# Fitting a minibinder to a strand edge of ATP phosphoribosyltransferase

The edge of a β-strand poses a mixed chemical problem: its backbone needs hydrogen-bond partners, while the side chains around it need matching shape and charge. This site, on Staphylococcus ATP phosphoribosyltransferase, combined such an edge with nearby aspartates and a partly hydrophobic helix. All structures and outcomes here were computed, and none came from an assay.

Target sequence: MPIYVEQGMADIGIVGSDILDERQYNVNNLLNMPFGACHFAVAAKPETTNYRKIATSYVHTAETYFKSKGIDVELIKLNGSVELACVVDMVDGIVDIVQTGTTLKANGLVEKQHISDINARLITNKAAYFKKSQLIEQFIRSLEVSIANA

Starting binder, 89 residues: VRERIFFYIKFDNGNLRVNFHPGDKKNAKEFEKIFKDLHPDKGDDDDYAKFDFDDDDDFDLVIIFSNFDDDDELVFLLVKVFQILIRLL

Folding the sequences together gives this model.
Amino acid sequence: MPIYVEQGMADIGIVGSDILDERQYNVNNLLNMPFGACHFAVAAKPETTNYRKIATSYVHTAETYFKSKGIDVELIKLNGSVELACVVDMVDGIVDIVQTGTTLKANGLVEKQHISDINARLITNKAAYFKKSQLIEQFIRSLEVSIANA
Amino acid sequence: VRERIFFYIKFDNGNLRVNFHPGDKKNAKEFEKIFKDLHPDKGDDDDYAKFDFDDDDDFDLVIIFSNFDDDDELVFLLVKVFQILIRLL
Repeated sequence: MPIYVEQGMADIGIVGSDILDERQYNVNNLLNMPFGACHFAVAAKPETTNYRKIATSYVHTAETYFKSKGIDVELIKLNGSVELACVVDMVDGIVDIVQTGTTLKANGLVEKQHISDINARLITNKAAYFKKSQLIEQFIRSLEVSIANA
Repeated sequence: VRERIFFYIKFDNGNLRVNFHPGDKKNAKEFEKIFKDLHPDKGDDDDYAKFDFDDDDDFDLVIIFSNFDDDDELVFLLVKVFQILIRLL
């Protein structure tokens, strides 16, 4: 949880930008990582053409997307099993992260729309960054070199 | 929320704590093997590096490094830990 970094339970975290973009955290966001790449998508059963209800764990992302398209949907927040809600026709579609599409295919769902790209980000506690700046900056610099040479 | 949290790192009173989700016990054991191969003199030394494997569903590997002498050694160990974990994840 980025809250662990925000509250100082950790000095450094590496977390997905999907989580970071869903709300604001009081952390430093310092580095893109070369892993954790995936994307947000609207997914549904193949025959679905219109959306009235959308299930998601990422309400802010979904709301922003559908408002940008001028589409009025009811968002149902679920903290897991969003695919199941679509499979049992509780909702018309979902907004979720997609990496390979394997989970969608296993549930008989297809990707309908691409929303945005996601990566992993290195974040730091603000107080720890200030107090331990030399150590943390040395680590980040060495990590950047390691990523560039990989 | 899916497994979108990869690492947590804490510098704690001369110790370094690294928490991560290796995905399964096989990855955690592979990490320990690789680390011991890189640091054969220190891999079996619980006062230097301690591996704590918790139970499964949110399997966490906690690595505690102690008794490091300077920031350069600490940074080197962190980068090596990170490199190994990227290979496994």

Initially, the binder's first strand (F6 to F11) paired with the target's D11 to I14. The loop before it reached the target's D18, and the binder's second helix lay along the target helix bearing L135, F139 and S146. Each step was made on the running best and compared with it, and all changes refer to binder residues.

## Step 1: F7L/V79Q

With F7L/V79Q, predicted engagement with the target was enhanced. On the first strand, L7 kept the backbone pairing and packing with the target's I14, so a ring seemed unnecessary there. On the second helix, Q79 gave up valine's contact with the target's F139 but hydrogen-bonded to its S142, a natural partner for an amide. The pair became the running best, with neither change tested alone.

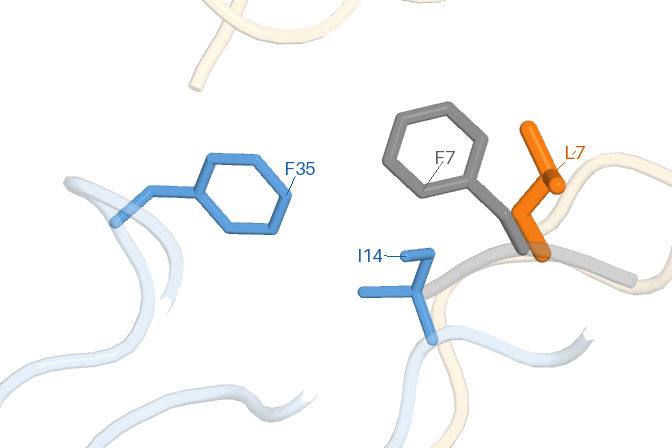
F7L beside the target's I14 and F35, with the old side chain gray, the new one orange and target residues blue, as in all close-ups. Each close-up shows one of several predicted models, with close polar atoms joined by dashes; the discussion ignores those that don't recur across predictions.

## Step 2: K10E/D71S

K10E/D71S greatly weakened predicted binding. The binder's K10 had formed a salt bridge with the target's D11, packed against its A10 and hydrogen-bonded to its G8 backbone. Glutamate lost these interactions and put a negative charge near an aspartate, the likeliest cause. Helix position 71 only grazed the target either way. The pair was dropped.

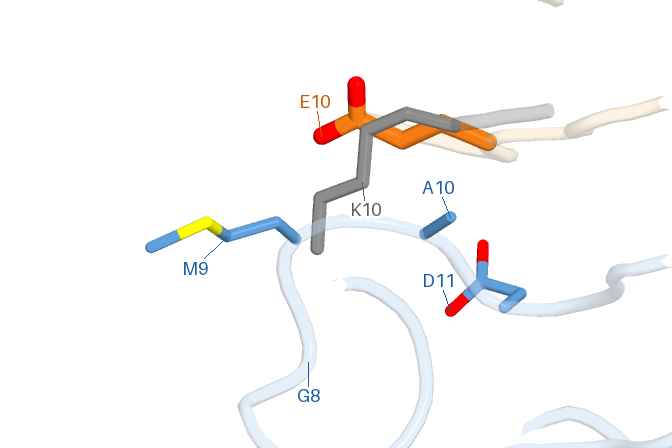
K10E with the target's G8, M9, A10 and D11.

## Step 3: K10L/I86L

The K10L/I86L mutant looked like a step backward in the model and was not kept. L10 still packed against the target's A10, but had no amine for the salt bridge or the bond to G8. This suggested that hydrophobic contact could not replace lysine's charge. On the second helix, L86 traded the target's P34 for F35.

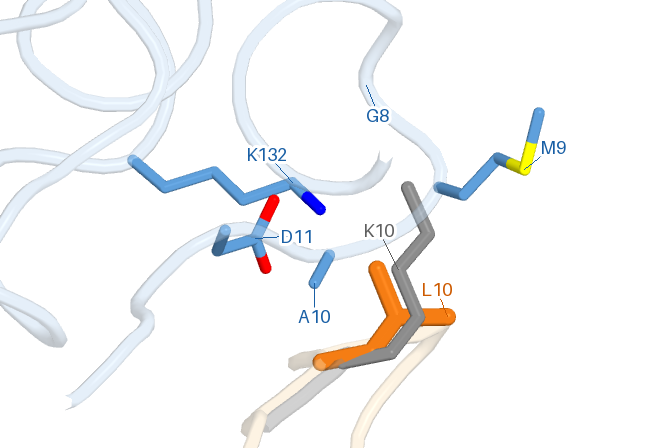
K10L with the target's G8, M9, A10, D11 and K132.

## Step 4: R4I/I5T/D72N

The computed call for R4I/I5T/D72N was that binding fell sharply, and the variant was discarded. The model could not place it reliably, so its contacts were unknown. In the binder's loop, R4 had salt-bridged to the target's D18 and hydrogen-bonded to the backbone at G16 and G36, while I5 had packed against M1 and V15. Helix residue D72 had been marginal, so a lost loop anchor was the plausible explanation.

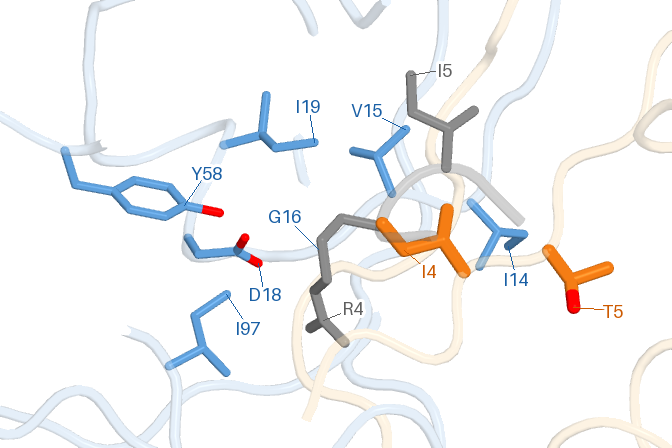
R4I/I5T, laid onto the earlier design's pose, with the target's I14, V15, G16, D18, I19, Y58 and I97.

## Step 5: V1N/Y8F/N27K/Q83M

Once the binder took on V1N/Y8F/N27K/Q83M, its expected engagement improved. Strand residue F8 lost tyrosine's hydrogen bond to the target's M1 backbone, but kept its packing against M1, Y4, V5, A10 and G13 and added V15. This largely nonpolar pocket apparently did not need the hydroxyl. M83 settled against the target's S146, N1 brushed its Y58, and K27 made no lasting contact. All four were carried forward, sharing the credit.

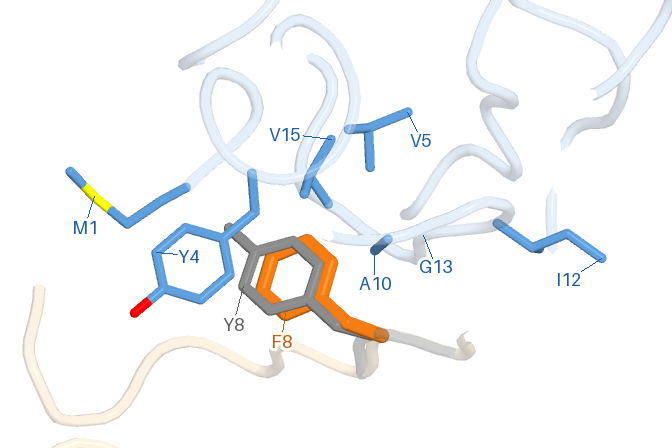
Y8F among the target's M1, Y4, V5, A10, I12, G13 and V15.

## Step 6: I63L/L78A

I63L/L78A weakened modelled binding and was set aside. On the second helix, A78 still touched the target's F139, though a methyl offers a ring less surface than leucine does. The binder's I9 and F11 picked up F139, while F11 lost its packing on the target's D11 and I12. Position 63 lay outside the interface, so any effect there was probably indirect.

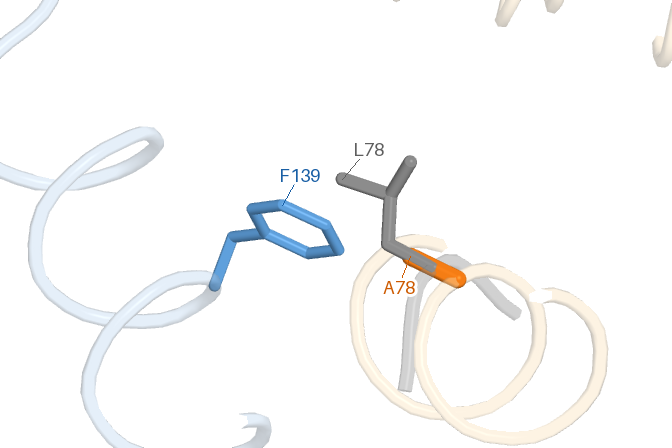
L78A beside the target's F139.

## Step 7: L7Q/F59M

L7Q/F59M looked like a large step backward in the prediction and was dropped. Q7 preserved the pairing and packing with the target's I14, but brought a polar amide to a hydrophobic neighbor. In a binder loop, M59 lost the contact that F59 had made with the target's Y4. Either could have contributed.

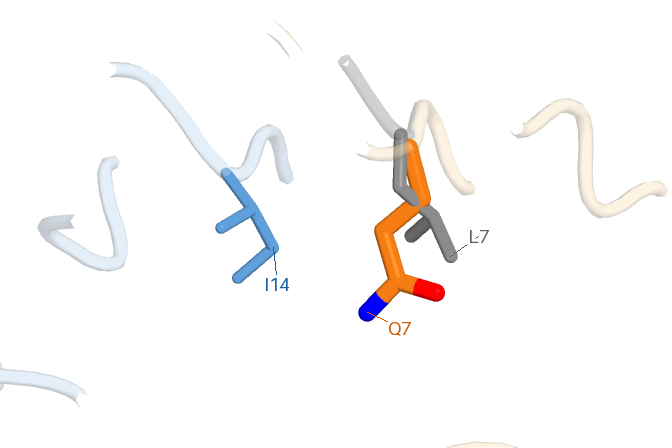
L7Q beside the target's I14.

## Step 8: F59V/L74F/L78A

For F59V/L74F/L78A, predicted binding was far down, and the running best stood. V59 also failed to reach the target's Y4. On the second helix, F74 and A78 kept their respective target partners, L135 and F139, but the binder's F82 lost F139. The repeated loss at position 59 suggested that its ring mattered, although no variant isolated it.

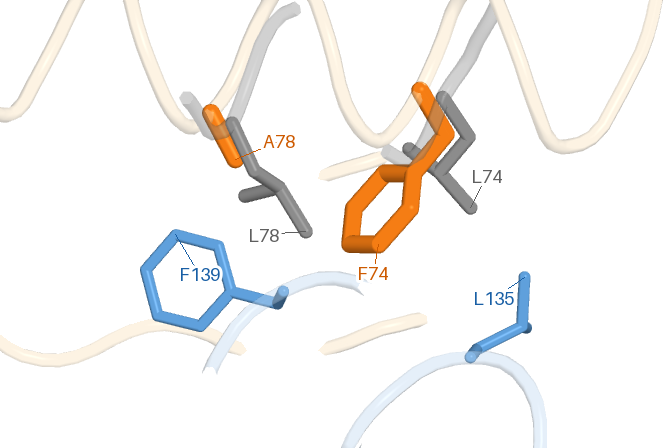
L74F/L78A with the target's L135 and F139.

## Step 9: N1D/F8L/F11L/F82W

With N1D/F8L/F11L/F82W, engagement was expected to be impaired. L8 retained only the target's Y4 and A10, and L11 lost packing on its D11, I12 and L135 while adding a backbone bond to K132. Helix residue W82 left the target's F139 but reached F35 and I147 and hydrogen-bonded to S146. D1 made only glancing contacts. Thinner packing along the strand may have outweighed the additions, and nothing was kept.

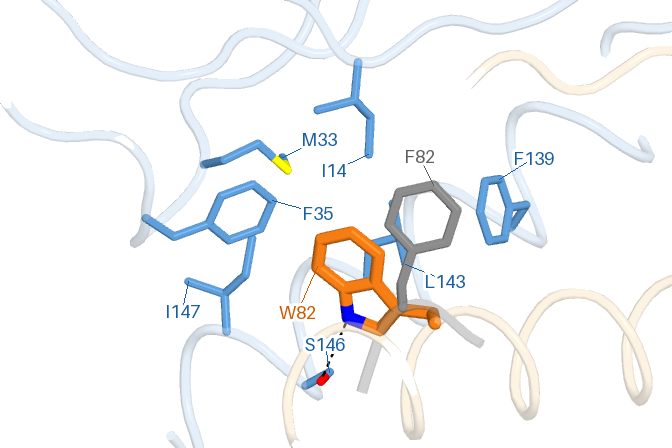
F82W among the target's I14, M33, F35, F139, L143, S146 and I147.

## Step 10: P22F/I34E/F82S

P22F/I34E/F82S strengthened predicted binding and became the running best. Binder positions 22 and 34 had no stable target contact before or after. S82 gave up the ring's contacts with the target's I14, M33 and F139, keeping L143 and adding S142. Meanwhile, the binder's I9 gained F139, M83 formed a backbone hydrogen bond to S146, and I86 gained L143 but lost F35. A smaller residue may have let the helix seat differently, though the other changes could have acted through the fold.

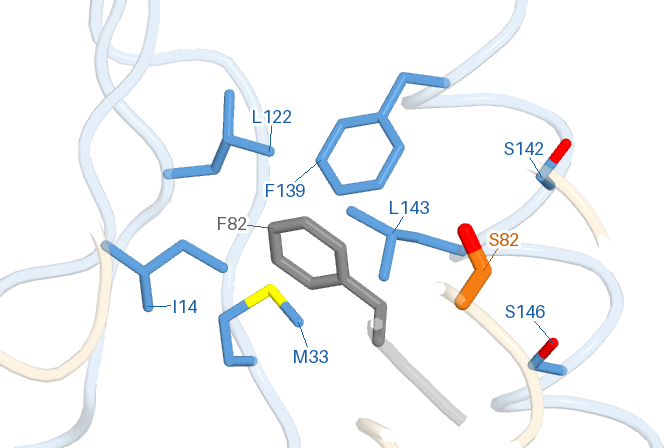
F82S with the target's I14, M33, L122, F139, S142, L143 and S146.

## Step 11: D37K/Q79V/I86L/L89V

The D37K/Q79V/I86L/L89V mutant looked like a setback in the model and was dropped. Q79 by now only skimmed the target's S142 and S146, whereas V79 packed against F139, S142 and L143. L86 exchanged the target's P34, L143, S146 and I147 for I14 and F35. Terminal V89 lost F35, and K37 stayed clear of the target. The binder shifted, and its R4 lost hydrogen bonds to G16 and G36, perhaps the greater cost.

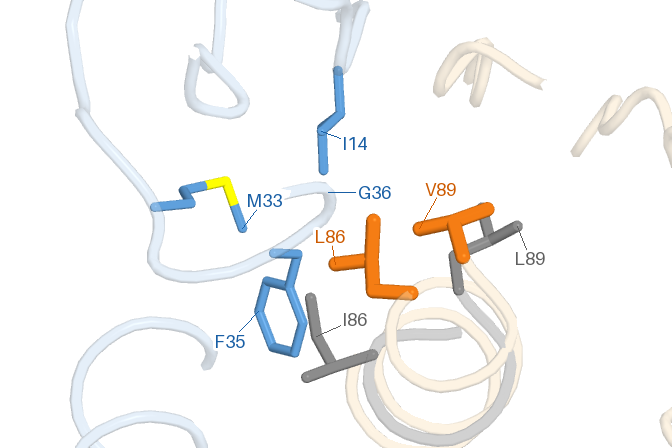
I86L/L89V, with the old binder laid onto the new pose, near the target's I14, M33, F35 and G36.

## Step 12: Q79V/L89V

The call for Q79V/L89V was a steep fall in predicted binding, so it was not kept. V79 made the same new contacts, while the shorter V89 hardly reached the target's F35. The binder again moved, and its R4 lost the backbone bond to G16 and packing on D18 and I97. The contacts did not explain why this pair cost more than the previous set.

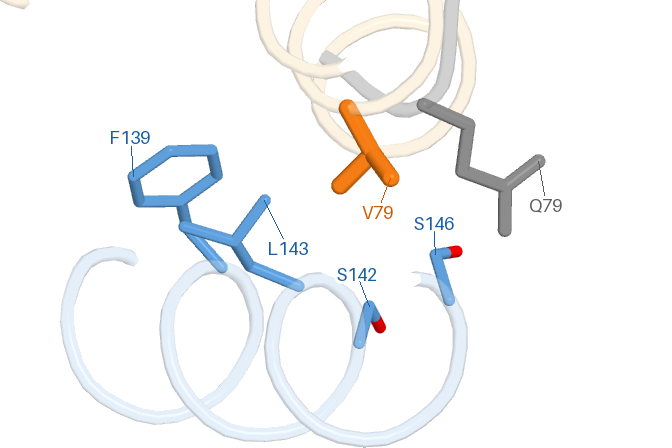
Q79V, with the old binder laid onto the new pose, beside the target's F139, S142, L143 and S146.

## Step 13: D54N/Q79V

With D54N/Q79V, modelled engagement was impaired, and the running best remained. Loop position 54 was away from the interface. V79 again packed against the target helix, but the binder's S82 lost the target's S142 and M83 lost its bond to S146. Valine's packing may have come at its neighbors' expense.

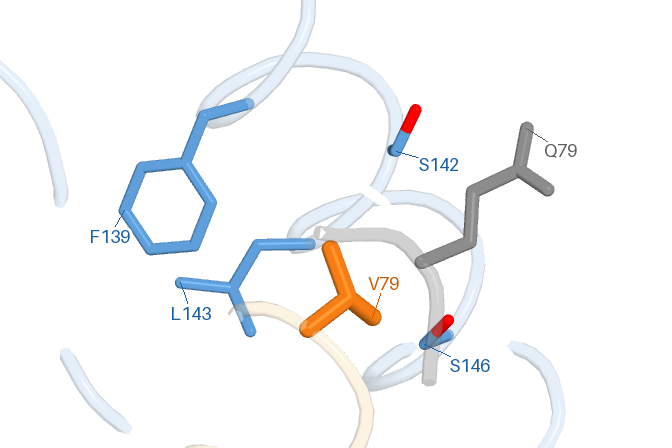
Q79V beside the target's F139, S142, L143 and S146.

## Step 14: I5P/Q79V/I86L

I5P/Q79V/I86L weakened predicted binding and was discarded. P5 lost the target's M1 and V15, and on either side the binder's R4 and F6 lost hydrogen bonds to the target backbone. Proline's constrained ring plausibly distorted the approach to the strand. V79 packed as before, and L86 moved from the target's P34 and helix to M33 and F35.

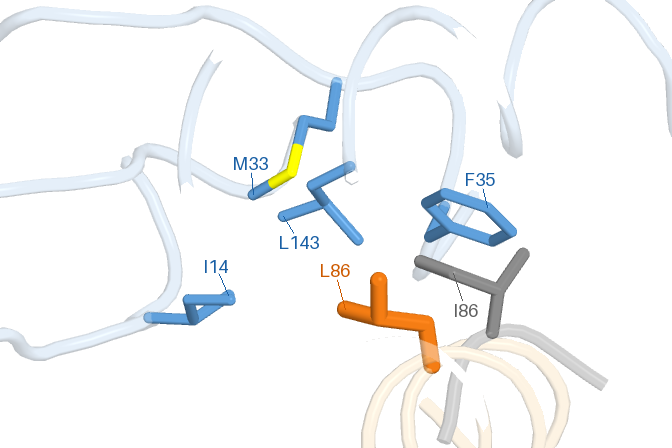
I86L, with the old binder laid onto the new pose, near the target's I14, M33, F35 and L143.

## Step 15: D52V/Q79V

D52V/Q79V looked like a wash in the prediction and did not replace the running best. Strand position 52 stayed off the interface, and V79 again met the target's F139, S142 and L143. Elsewhere, contacts were traded: the binder's I9, for example, swapped the target's F139 for I12. Valine could thus be tolerated in some company, but its extra packing had brought no net gain.

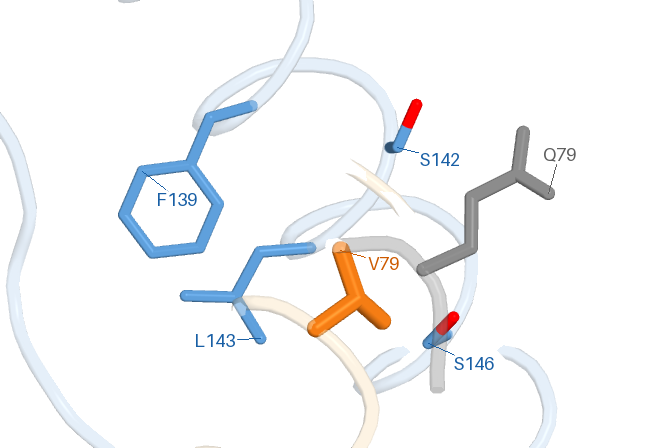
Q79V with the target's F139, S142, L143 and S146.

## Step 16: F6V/F8L/I9V/L78P

For F6V/F8L/I9V/L78P, computed binding was far down, and the changes were dropped. F6 had paired with the target's I14 and packed against I14, V15, F35, G36 and A120, whereas V6 reached only M1. L8 again kept just the target's Y4 and A10, while V9 preserved its backbone pairing. P78 touched more of the target helix, but proline tends to disrupt the helix it sits in. Both the lost rings and the proline were plausible causes.

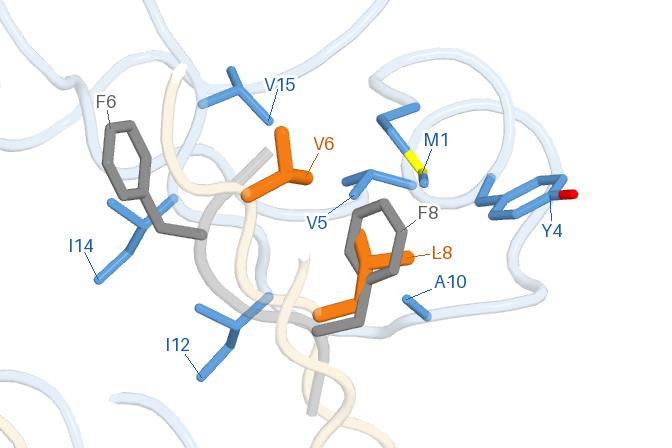
F6V/F8L with the target's M1, Y4, V5, A10, I12, I14 and V15.

## The best design

The best design came from step 10 and carried V1N/F7L/Y8F/P22F/N27K/I34E/V79Q/F82S/Q83M. It was predicted to bind far better than the start, with a confidently modelled interface.

Final sequence: NRERIFLFIKFDNGNLRVNFHFGDKKKAKEFEKEFKDLHPDKGDDDDYAKFDFDDDDDFDLVIIFSNFDDDDELVFLLQKVSMILIRLL

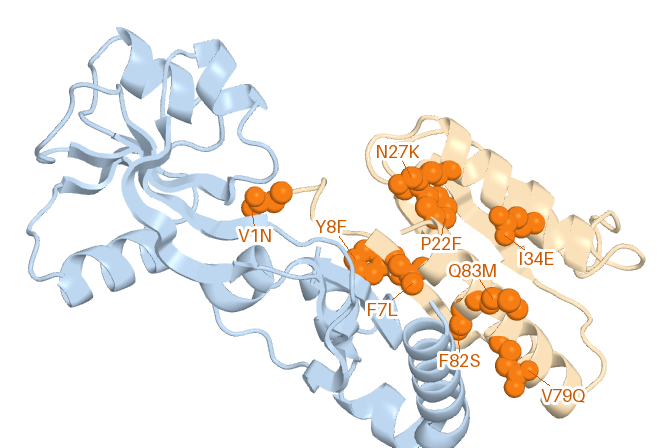
The final complex, with the target pale blue, the binder pale orange and side chains that differ from the start shown as orange spheres.

## What this target wants

Because changes came in groups, preferences at single positions remain inferences. The predictions favor a binder strand paired with the target's D11 to I14 and held by positive charges at both ends: R4 for the target's D18, and K10 for its D11. They favor aromatic rings at binder positions 6, 8 and 11, hydrophobic side chains at 5, 7 and 9, and F59 kept.

On the binder's second helix and tail, they favor L74 and L78 against the target's L135 and F139, M83 against S146, I86 against P34 and L143, and L89 against F35. A small serine at 82 was part of the best design, and glutamine at 79 generally fared better than valine.

The predictions argue against removing either positive charge, shrinking the strand's rings, shortening L78 or L89, and placing proline at 5 or 78. They also disfavor extra helix packing when it comes with a displaced R4 loop.